The target is a bacterial VOC domain-containing protein.

Target sequence: MRMKLRNVLIVVKDIEKSKQFYHDLFGLDMVLDNDGNMILTEGLVLQEEKIWREFLQKEIIPENHSCELYFEERDIEAFVQKLERLYPSVKYVNRLMTHSWGQKVIRFYDLDGNLIEVGTPM

Starting antibody Fv, numbered sequentially along each chain: VH: QITLKESGPTLVKPTQTLTLTCTFSGFSLNDPFIKVSWIRQPPGKALEWLASINFRDKEYNNPSLKSRLTVTKDTSKNQVVLTMTNMDPVDTATYYCAREDQGFHPPFLTDIWGQGTLVTVSS VL: DIQMTQSPSSLSTSVGDRVTITCRASQDIDGNLAWYQQKPGKAPKLLIYAADTLQSGVASRFSGSGSGTDFTFTISSLQPEDVATYFCQQYSTNHHTFGQGTKLEIK

Modelled complex:
């Protein structure tokens, strides 16, 4: 039987603010609120940092670049305009650029230093 | 071993308040991935979830009964208490407490049940 | 609220027979479905969670399948100790709901 990737968990300081961030930018919606753990659509899980740190007994390291969330967007220029309008303080890794193979991408952090990439379909 | 045991009165008169205590062992309600819930089963009928409580006292209540239910806990005694007001003969049921466990795969799953206690509501 | 419709309500069959019980959810619950066994006067016992995953210590003759809204519970070869009521439960939301149960008897 083939394993199924059920969820990707990211750690956030403020679940309600992160819920709004992922809704505003990517149209993700709340599926289940478990008080300190929230399931969004597409299998993304928002986990309260305090709970996770105490459970794992490990530092939570923002901007560590060990993984990224990738979202596909055909009209990436409109997305960038929305991002800058709604979240003008967002911290970029790279602004909108075109790779040598033709794909357009932008990389930035979410509210908690989790890496996001948005790219055009290839 | 994980155990849960319900205790409280077995006979209650209509309009009285029912108070049931769940005493558990083998786990802690300081664990954010655990809830304790109350579920009832009227004789010969389906199970009905009543309420749950988590590690930081968040209550989850069945909307049809929420005005009648209160759940509290005492983590030092490993106890969860259900209070249900204005009892009626239709509330006659076996009442169970149970553990819900999220593990690392949300959402929460009911994995261990107490033996249950029959509560009869009769004049 | 998510309603769970379970069928049949009762079933009488012989030792060694294959038993099939179905459960339908009123909306998509993905795979968030559990199956319980309840013997008379006893607490329910979890057999299967996540629609198809066998709980530790549960005999391999029990199995489950399905996703979305339609789910099936199977006993591959009925044993005398399997006489019980079986019910499904969705846990996709905080308001857990249960099927009405299937009373299983041996002829």
């Amino acid at each position: 039987m083939r394993m199924k990737l059920r969820n990707v968990l990211i750690v956030v300081k403020d679940i309600e603010k992160s819920k709004q961030f992922y809704h505003d930018l990517f149209g993700l919606d709340m599926v289940l609120d478990n008080d300190g753990n929230m399931i969004l659509t597409e299998g993304l899980v928002l986990q309260e940092e305090k709970i996770w740190r105490e459970f794992l007994q490990k530092e939570i390291i923002p901007e560590n670049h060990s993984c990224e969330l990738y979202f596909e967007e055909r009209d990436i220029e409109a997305f960038v305009q929305k991002l800058e309008r709604l979240y003008p303080s967002v911290k970029y890794v790279n602004r909108l650029m075109t790779h040598s193979w033709g794909q357009k991408v932008i990389r930035f952090y979410d509210l908690d230093g989790n890496l996001i990439e948005v790219g055009t379909p290839m | 071993q994980i155990t849960l045991k319900e205790s409280g009165p077995t006979l209650v008169k209509p309009t009285q308040t029912l108070t049931l205590t769940c005493t558990f062992s083998g786990f802690s309600l300081n664990d954010p991935f655990i809830k304790v819930s109350w579920i009832r089963q009227p004789p010969g009928k389906a199970l009905e979830w009543l309420a749950s409580i988590n590690f930081r006292d968040k209550e989850y209540n069945n909307p049809s009964l929420k005005s009648r239910l209160t759940v509290t806990k005492d983590t030092s005694k490993n106890q969860v208490v259900l209070t249900m007001t204005n009892m009626d003969p239709v509330d006659t049921a076996t009442y169970y407490c149970a553990r819900e466990d999220q593990g690392f795969h949300p959402p929460f799953l009911t994995d261990i049940w107490g033996q249950g206690t029959l509560v009869t509501v009769s004049s | 609220d998510i309603q769970m419709t379970q069928s049949p309500s009762s079933l009488s069959t012989s030792v060694g027979d294959r038993v099939t019980i179905t459960c339908r959810a009123s909306q998509d619950i993905d795979g968030n479905l559990a199956w319980y066994q309840q013997k008379p006067g006893k607490a329910p016992k979890l057999l299967i969670y996540a629609a198809d995953t066998l709980q530790s210590g549960v005999a391999s003759r029990f199995s489950g399948s399905g996703s979305g809204t339609d789910f099936t519970f199977t006993i591959s070869s009925l044993q005398p100790e399997d006489v019980a009521t079986y019910f499904c439960q969705q846990y996709s939301t905080n308001h857990h709901t249960f099927g009405q149960g299937t009373k299983l008897e041996i002829k």

Every structure and binding effect described here is a computational prediction, not a measurement.

## Mutant 1

Heavy-chain N54K weakens predicted binding relative to the starting design, the first baseline. Asn54 in CDR-H2 hydrogen-bonds to target Asp35. Lysine might seem a good partner for that acid, but the mutant cannot be placed reliably on the target, so its contacts offer no explanation.

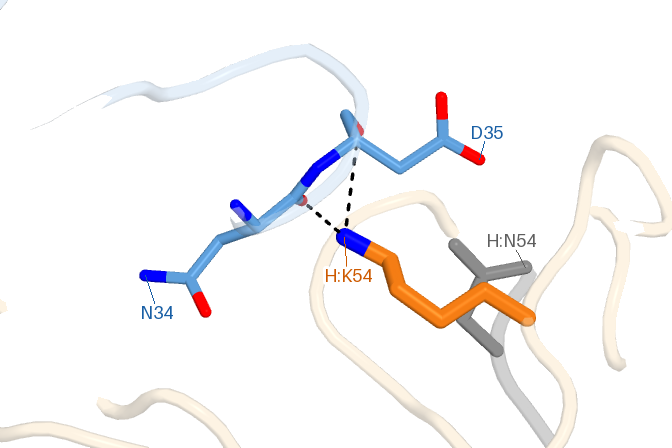
Heavy-chain N54K beside target Asn34 and Asp35, with the old side chain gray, the new one orange and target residues blue. Each close-up shows one of several predicted models, with close polar atoms joined by dashes; a bond that most other predictions lack is treated as absent in the text.

## Mutant 2

Heavy-chain F104L leaves predicted binding about the same. Phe104 in CDR-H3 rests against target Trp52 and Phe55, while the smaller leucine finds no lasting contact. That aromatic packing appears dispensable in this background. The baseline stays.

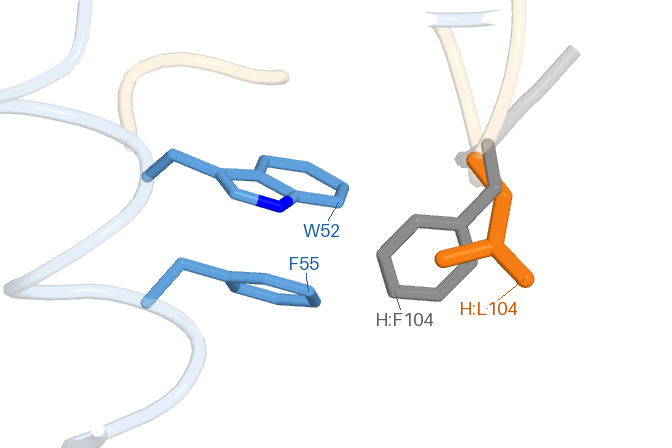
Heavy-chain F104L with target Trp52 and Phe55.

## Mutant 3

With heavy-chain K35R + Q102R, predicted binding is stronger. In CDR-H1, Lys35 only grazes target Asn34, whereas Arg35 forms a salt bridge with target Asp35 and a hydrogen bond to the Asp33 backbone. In CDR-H3, Gln102 hydrogen-bonds to target Asn37; Arg102 instead bonds to the target backbone at Asn34 and Asp35 and lies against Asn34 and Asn37.

Arginine's reach and multiple hydrogen-bond donors plausibly suit this acidic loop, though neither substitution can be credited alone. Some contacts disappear, including the salt bridge from heavy-chain Arg56 to target Asp35. Both substitutions enter the baseline.

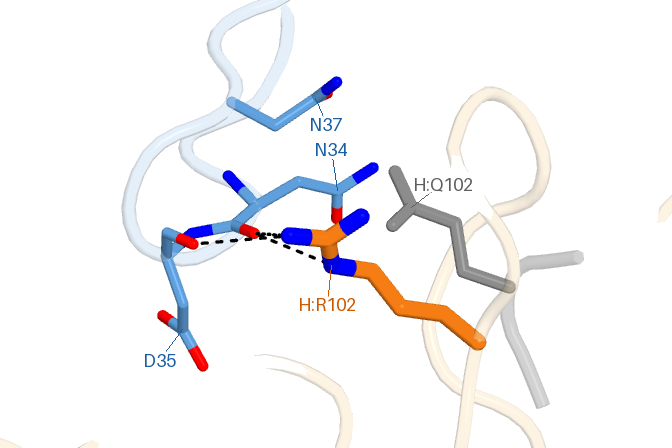
Heavy-chain Q102R with target Asn34, Asp35 and Asn37.

## Mutant 4

The calculation disfavors heavy-chain D31T. Neither residue at this CDR-H1 position holds a contact with the target. However, heavy-chain Phe33 loses target Phe55 and heavy-chain Phe104 loses target Trp52, suggesting an indirect effect on loop placement.

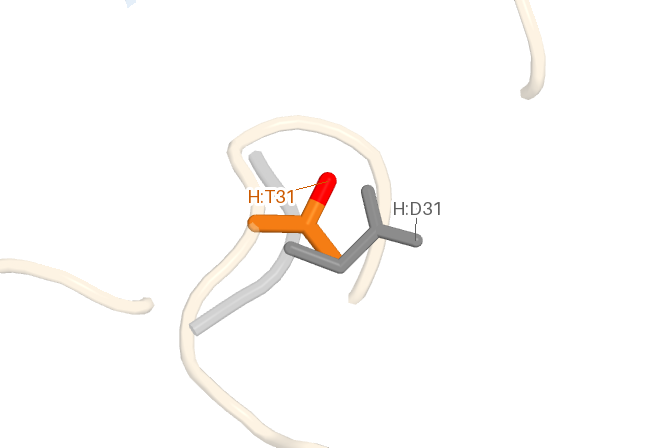
Heavy-chain D31T, with no target residue near enough to draw.

## Mutant 5

Heavy-chain F55H + Y60H gives weaker predicted binding. In CDR-H2, Phe55 packs against target Asp35 and Tyr60 hydrogen-bonds to it. Both histidines only brush that residue, perhaps because their smaller rings fall short.

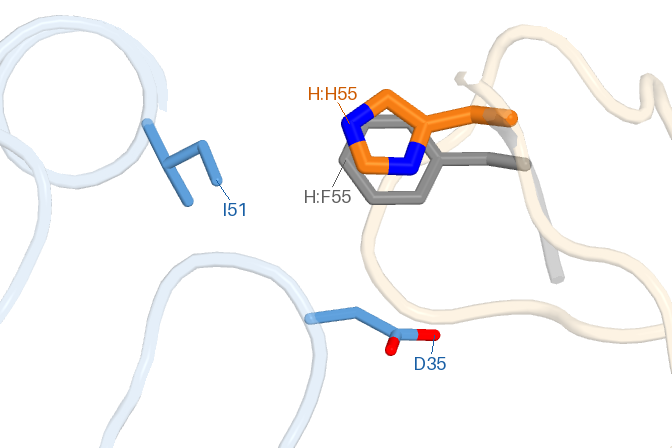
Heavy-chain F55H with target Asp35 and Ile51.

## Mutant 6

For heavy-chain R102L + F108Q, predicted binding is much weaker. Leu102 keeps none of the arginine's contacts with target Asn34, Asp35 and Asn37. Also in CDR-H3, Phe108 covers target Asn34 and Asp35, while glutamine scarcely reaches Asn34. Loosening two holds on the same loop probably explains the large drop.

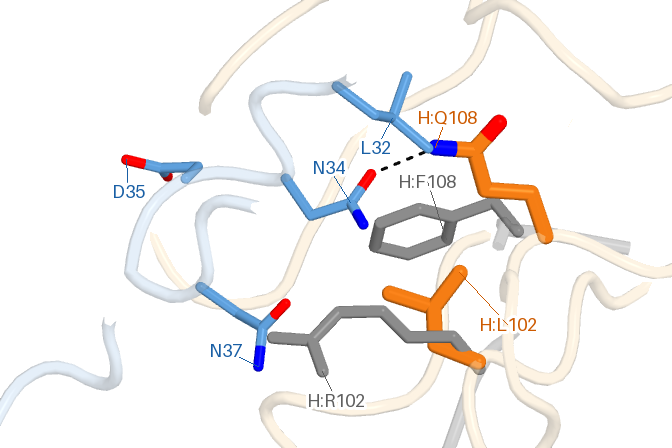
Heavy-chain R102L + F108Q with target Leu32, Asn34, Asp35 and Asn37.

## Mutant 7

Heavy-chain F33L + H105N + P106S is favored by the calculation. In CDR-H1, Leu33 gives up the phenylalanine's packing against target Ile51 and Phe55. In CDR-H3, position 105 shifts from target Leu9 to Asn7, and Ser106 makes a backbone hydrogen bond to target Asn34, which proline only skims.

Replacing proline frees a backbone NH and relaxes the loop, which may help, but the individual contributions are unresolved. Light-chain Asn94 also regains a hydrogen bond to the target Asp33 backbone. All three substitutions carry forward.

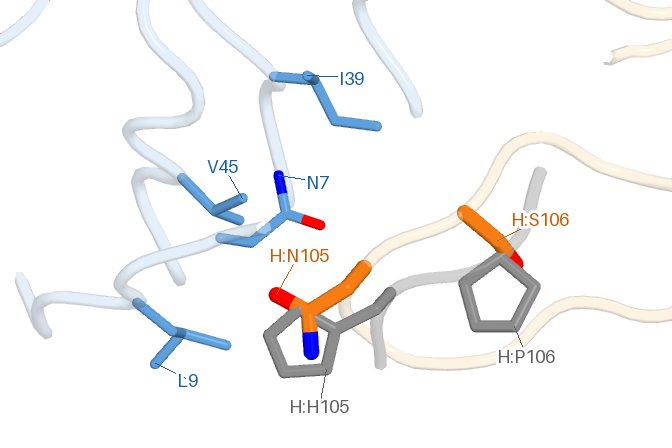
Heavy-chain H105N + P106S with target Asn7, Leu9, Ile39 and Val45.

## Mutant 8

Heavy-chain N54D + Y60D + N105D lowers predicted affinity. Asp54 replaces a hydrogen bond to target Asp35 with a negative charge close beside it. Asp60 loses the tyrosine's faint contacts with the same loop, while Asp105 still meets target Asn7. Repulsion at position 54 is a likely contributor, though it is not tested separately.

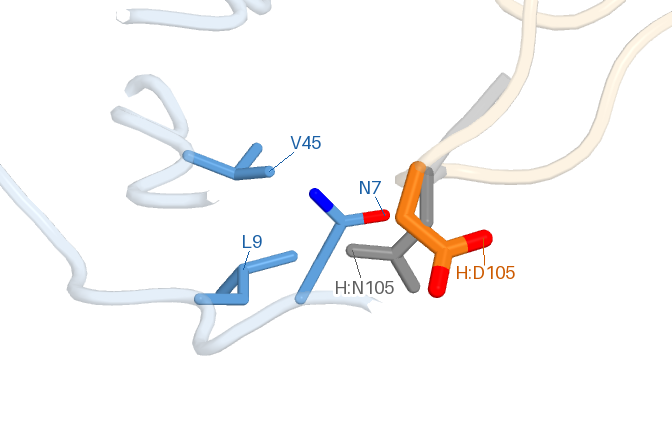
Heavy-chain N105D with target Asn7, Leu9 and Val45.

## Mutant 9

Heavy-chain Y60L + S106G makes little difference to predicted binding. Leu60 drops the marginal contacts with target Asp33, Asn34 and Asp35. Gly106 preserves the backbone hydrogen bond to target Asn34, which needs no side chain. Nearby gains and losses in CDR-H3 may offset each other, and the baseline is retained.

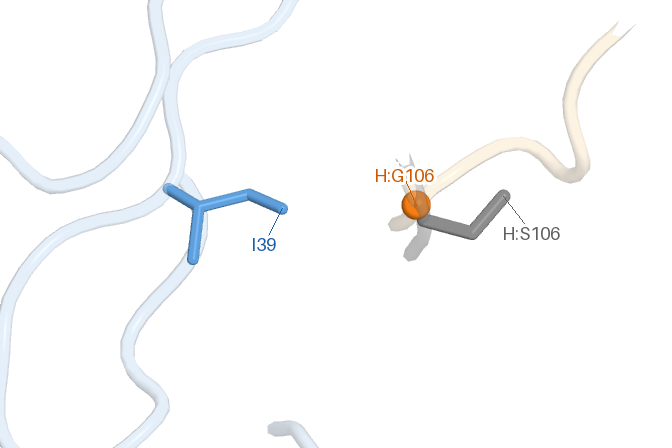
Heavy-chain S106G with target Ile39.

## Mutant 10

Heavy-chain F104K + P107I + F108Q is disfavored by the calculation. In this baseline, Phe104 sits against target Gln47, Trp52 and Phe55 and makes a backbone hydrogen bond to Asn37; lysine retains none of this. Gln108 loses the phenylalanine's contact with target Asn34. Ile107 keeps the proline's contact with target Leu32 and adds Ile39, apparently too little to compensate for the two rings.

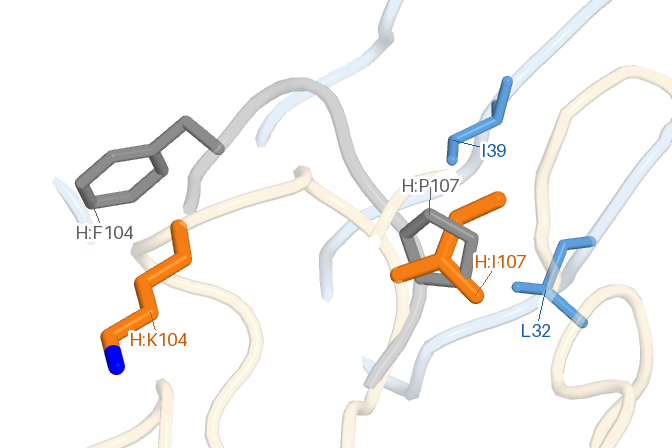
Heavy-chain F104K + P107I with target Leu32 and Ile39, the old binder superimposed on the new pose.

## Mutant 11

Heavy-chain N105H strengthens predicted binding. Asparagine only packs against target Asn7, whereas histidine also hydrogen-bonds to it and reaches Leu9. The imidazole offers both polar atoms and a flat face, which seems to suit this mixed patch. Target Asp35 also switches its salt bridge from heavy-chain Arg56 to Arg35. Histidine, the starting residue here, returns to the baseline, suggesting that mutant 7 gains despite H105N.

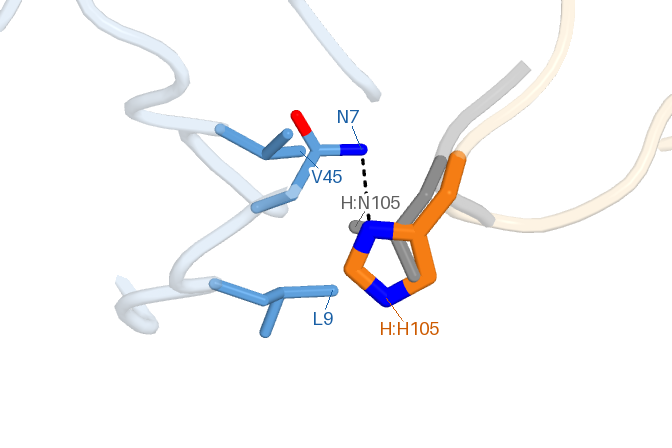
Heavy-chain N105H with target Asn7, Leu9 and Val45.

## Mutant 12

With heavy-chain N54M + G103S + F104L, predicted binding falls sharply. Met54 lies against target Asn34 and Asp35 but lacks the asparagine's hydrogen bond. Ser103 loses the glycine's slight contact with target Asn34, and Leu104 loses target Gln47 while keeping Asn37, Trp52 and Phe55. Heavy-chain Arg35, Tyr60 and Arg102 also lose their polar bonds to target Asp35, so disruption of that network is a plausible cause.

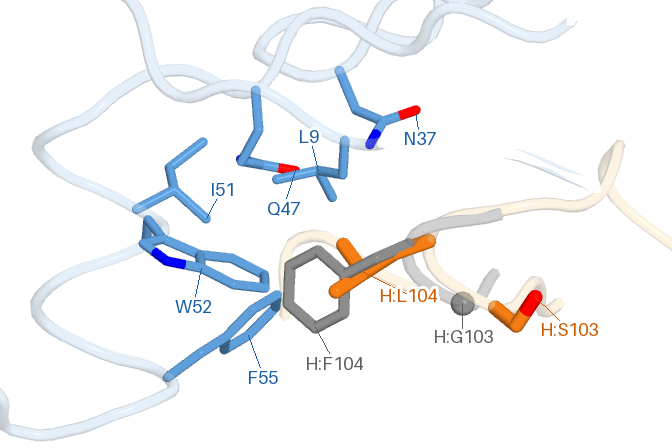
Heavy-chain G103S + F104L with target Leu9, Asn37, Gln47, Ile51, Trp52 and Phe55.

## Mutant 13

Heavy-chain Y60M + S106T is roughly neutral in the calculation. Met60 loses the hydrogen bond to target Asp35, and Thr106 trades the backbone bond to target Asn34 for glancing contacts with Asn34 and Ile39. Neither bond therefore looks essential. The baseline is unchanged.

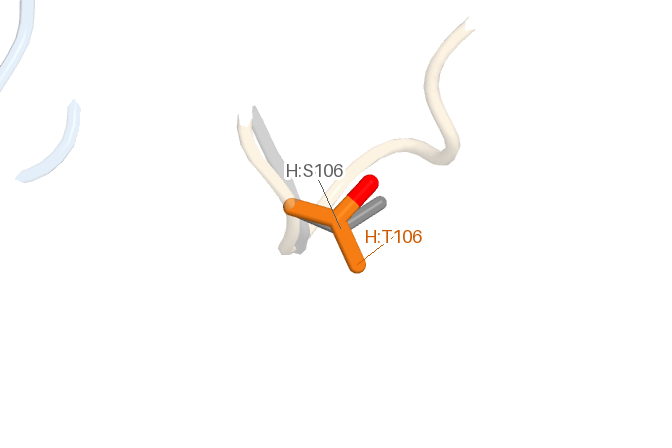
Heavy-chain S106T, with no target residue close enough to show.

## Mutant 14

The calculation strongly disfavors heavy-chain H105I + P107Y. Ile105 still touches target Asn7 and Leu9, but its side chain cannot hydrogen-bond. Tyr107 keeps target Leu32 and adds Ile39. The missing bond may matter, as may exchanging a rigid proline for a bulky ring; the contacts alone do not explain the size of the loss.

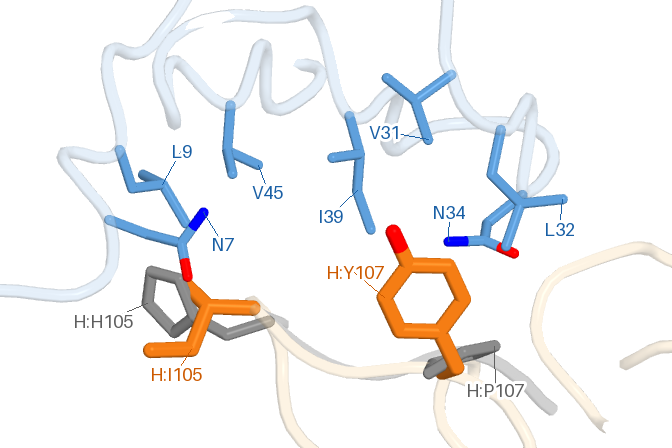
Heavy-chain H105I + P107Y with target Asn7, Leu9, Val31, Leu32, Asn34, Ile39 and Val45.

## Mutant 15

Heavy-chain R102L on its own weakens predicted binding. Leucine maintains packing against target Asn34 and Asn37 but loses the hydrogen bonds to the Asn34 and Asp35 backbone. Arginine's polar tip thus appears to supply something that bulk cannot. The drop is smaller than in mutant 6, hinting that F108Q adds a cost there, although the baselines differ.

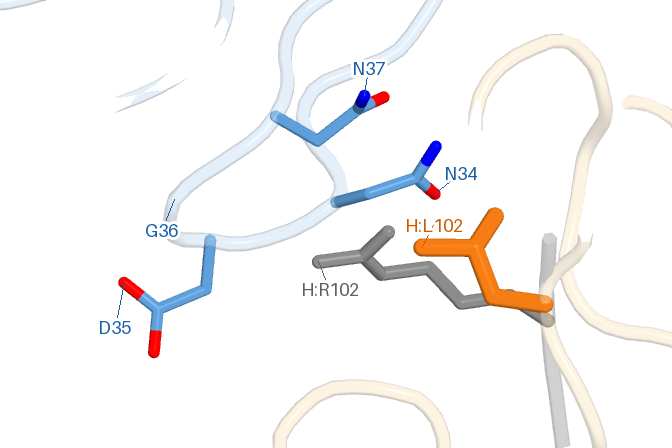
Heavy-chain R102L with target Asn34, Asp35, Gly36 and Asn37.

## Mutant 16

For heavy-chain S106L + light-chain N94Q, predicted binding is weaker. Leu106 retains the backbone hydrogen bond to target Asn34. In CDR-L3, the longer Gln94 loses the bond to the target Asp33 backbone and only grazes Leu32 and Asp33. Either that loss or leucine's bulk could be responsible.

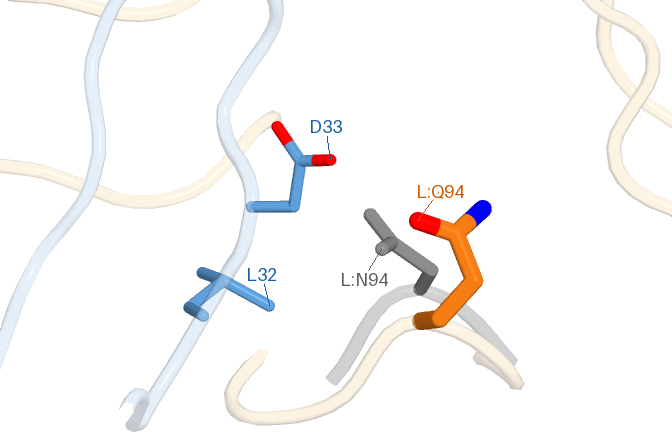
Light-chain N94Q with target Leu32 and Asp33.

## The best design and what the predictions favor

Mutant 11 ranks highest, with much stronger predicted binding than the start and a confidently modelled interface. Its net substitutions are heavy-chain F33L + K35R + Q102R + P106S.

Final sequence: VH: QITLKESGPTLVKPTQTLTLTCTFSGFSLNDPLIRVSWIRQPPGKALEWLASINFRDKEYNNPSLKSRLTVTKDTSKNQVVLTMTNMDPVDTATYYCAREDRGFHSPFLTDIWGQGTLVTVSS VL: DIQMTQSPSSLSTSVGDRVTITCRASQDIDGNLAWYQQKPGKAPKLLIYAADTLQSGVASRFSGSGSGTDFTFTISSLQPEDVATYFCQQYSTNHHTFGQGTKLEIK

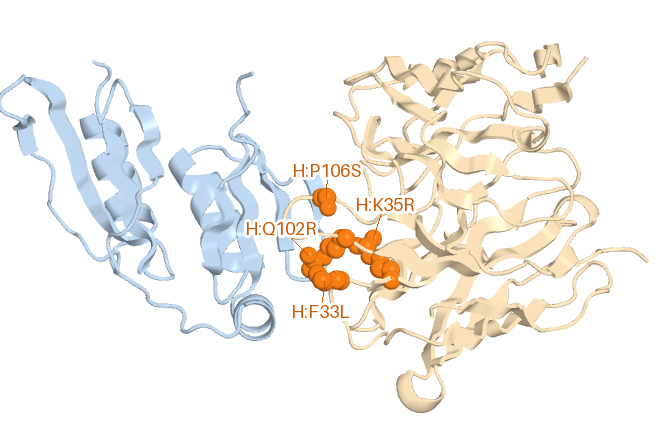
The whole final complex, with the target pale blue, the binder pale orange and side chains that differ from the start as orange spheres.

The predictions favor surrounding the target's Asp33 to Asn37 stretch with hydrogen-bond donors and well-placed positive charge: arginine at heavy-chain 35 and 102, and asparagine at heavy-chain 54 and light-chain 94. Heavy-chain Phe55 and Phe108 add aromatic packing there. Further salt bridges, never varied directly, join heavy-chain Arg56 and Lys58 to target Glu48 and Asp33, and light-chain Asp30 to target Arg6.

Elsewhere in the heavy chain, the calculation prefers histidine at 105, facing target Asn7 and Leu9. The best design also keeps Pro107 against target Leu32 and Phe104 against target Trp52 and Phe55, though support for both comes from combined substitutions, and leucine at 104 is tolerated in the starting design. Positions 60 and 106 accept some variation.

The predictions argue against lysine at heavy-chain 54, leucine at 102 and threonine in place of Asp31, even though Asp31 holds no target contact. Combinations that put acid beside target Asp35, strip its polar partners, remove the heavy-chain Phe108 ring or enlarge heavy-chain Pro107 are also disfavored, even when they add hydrophobic contact.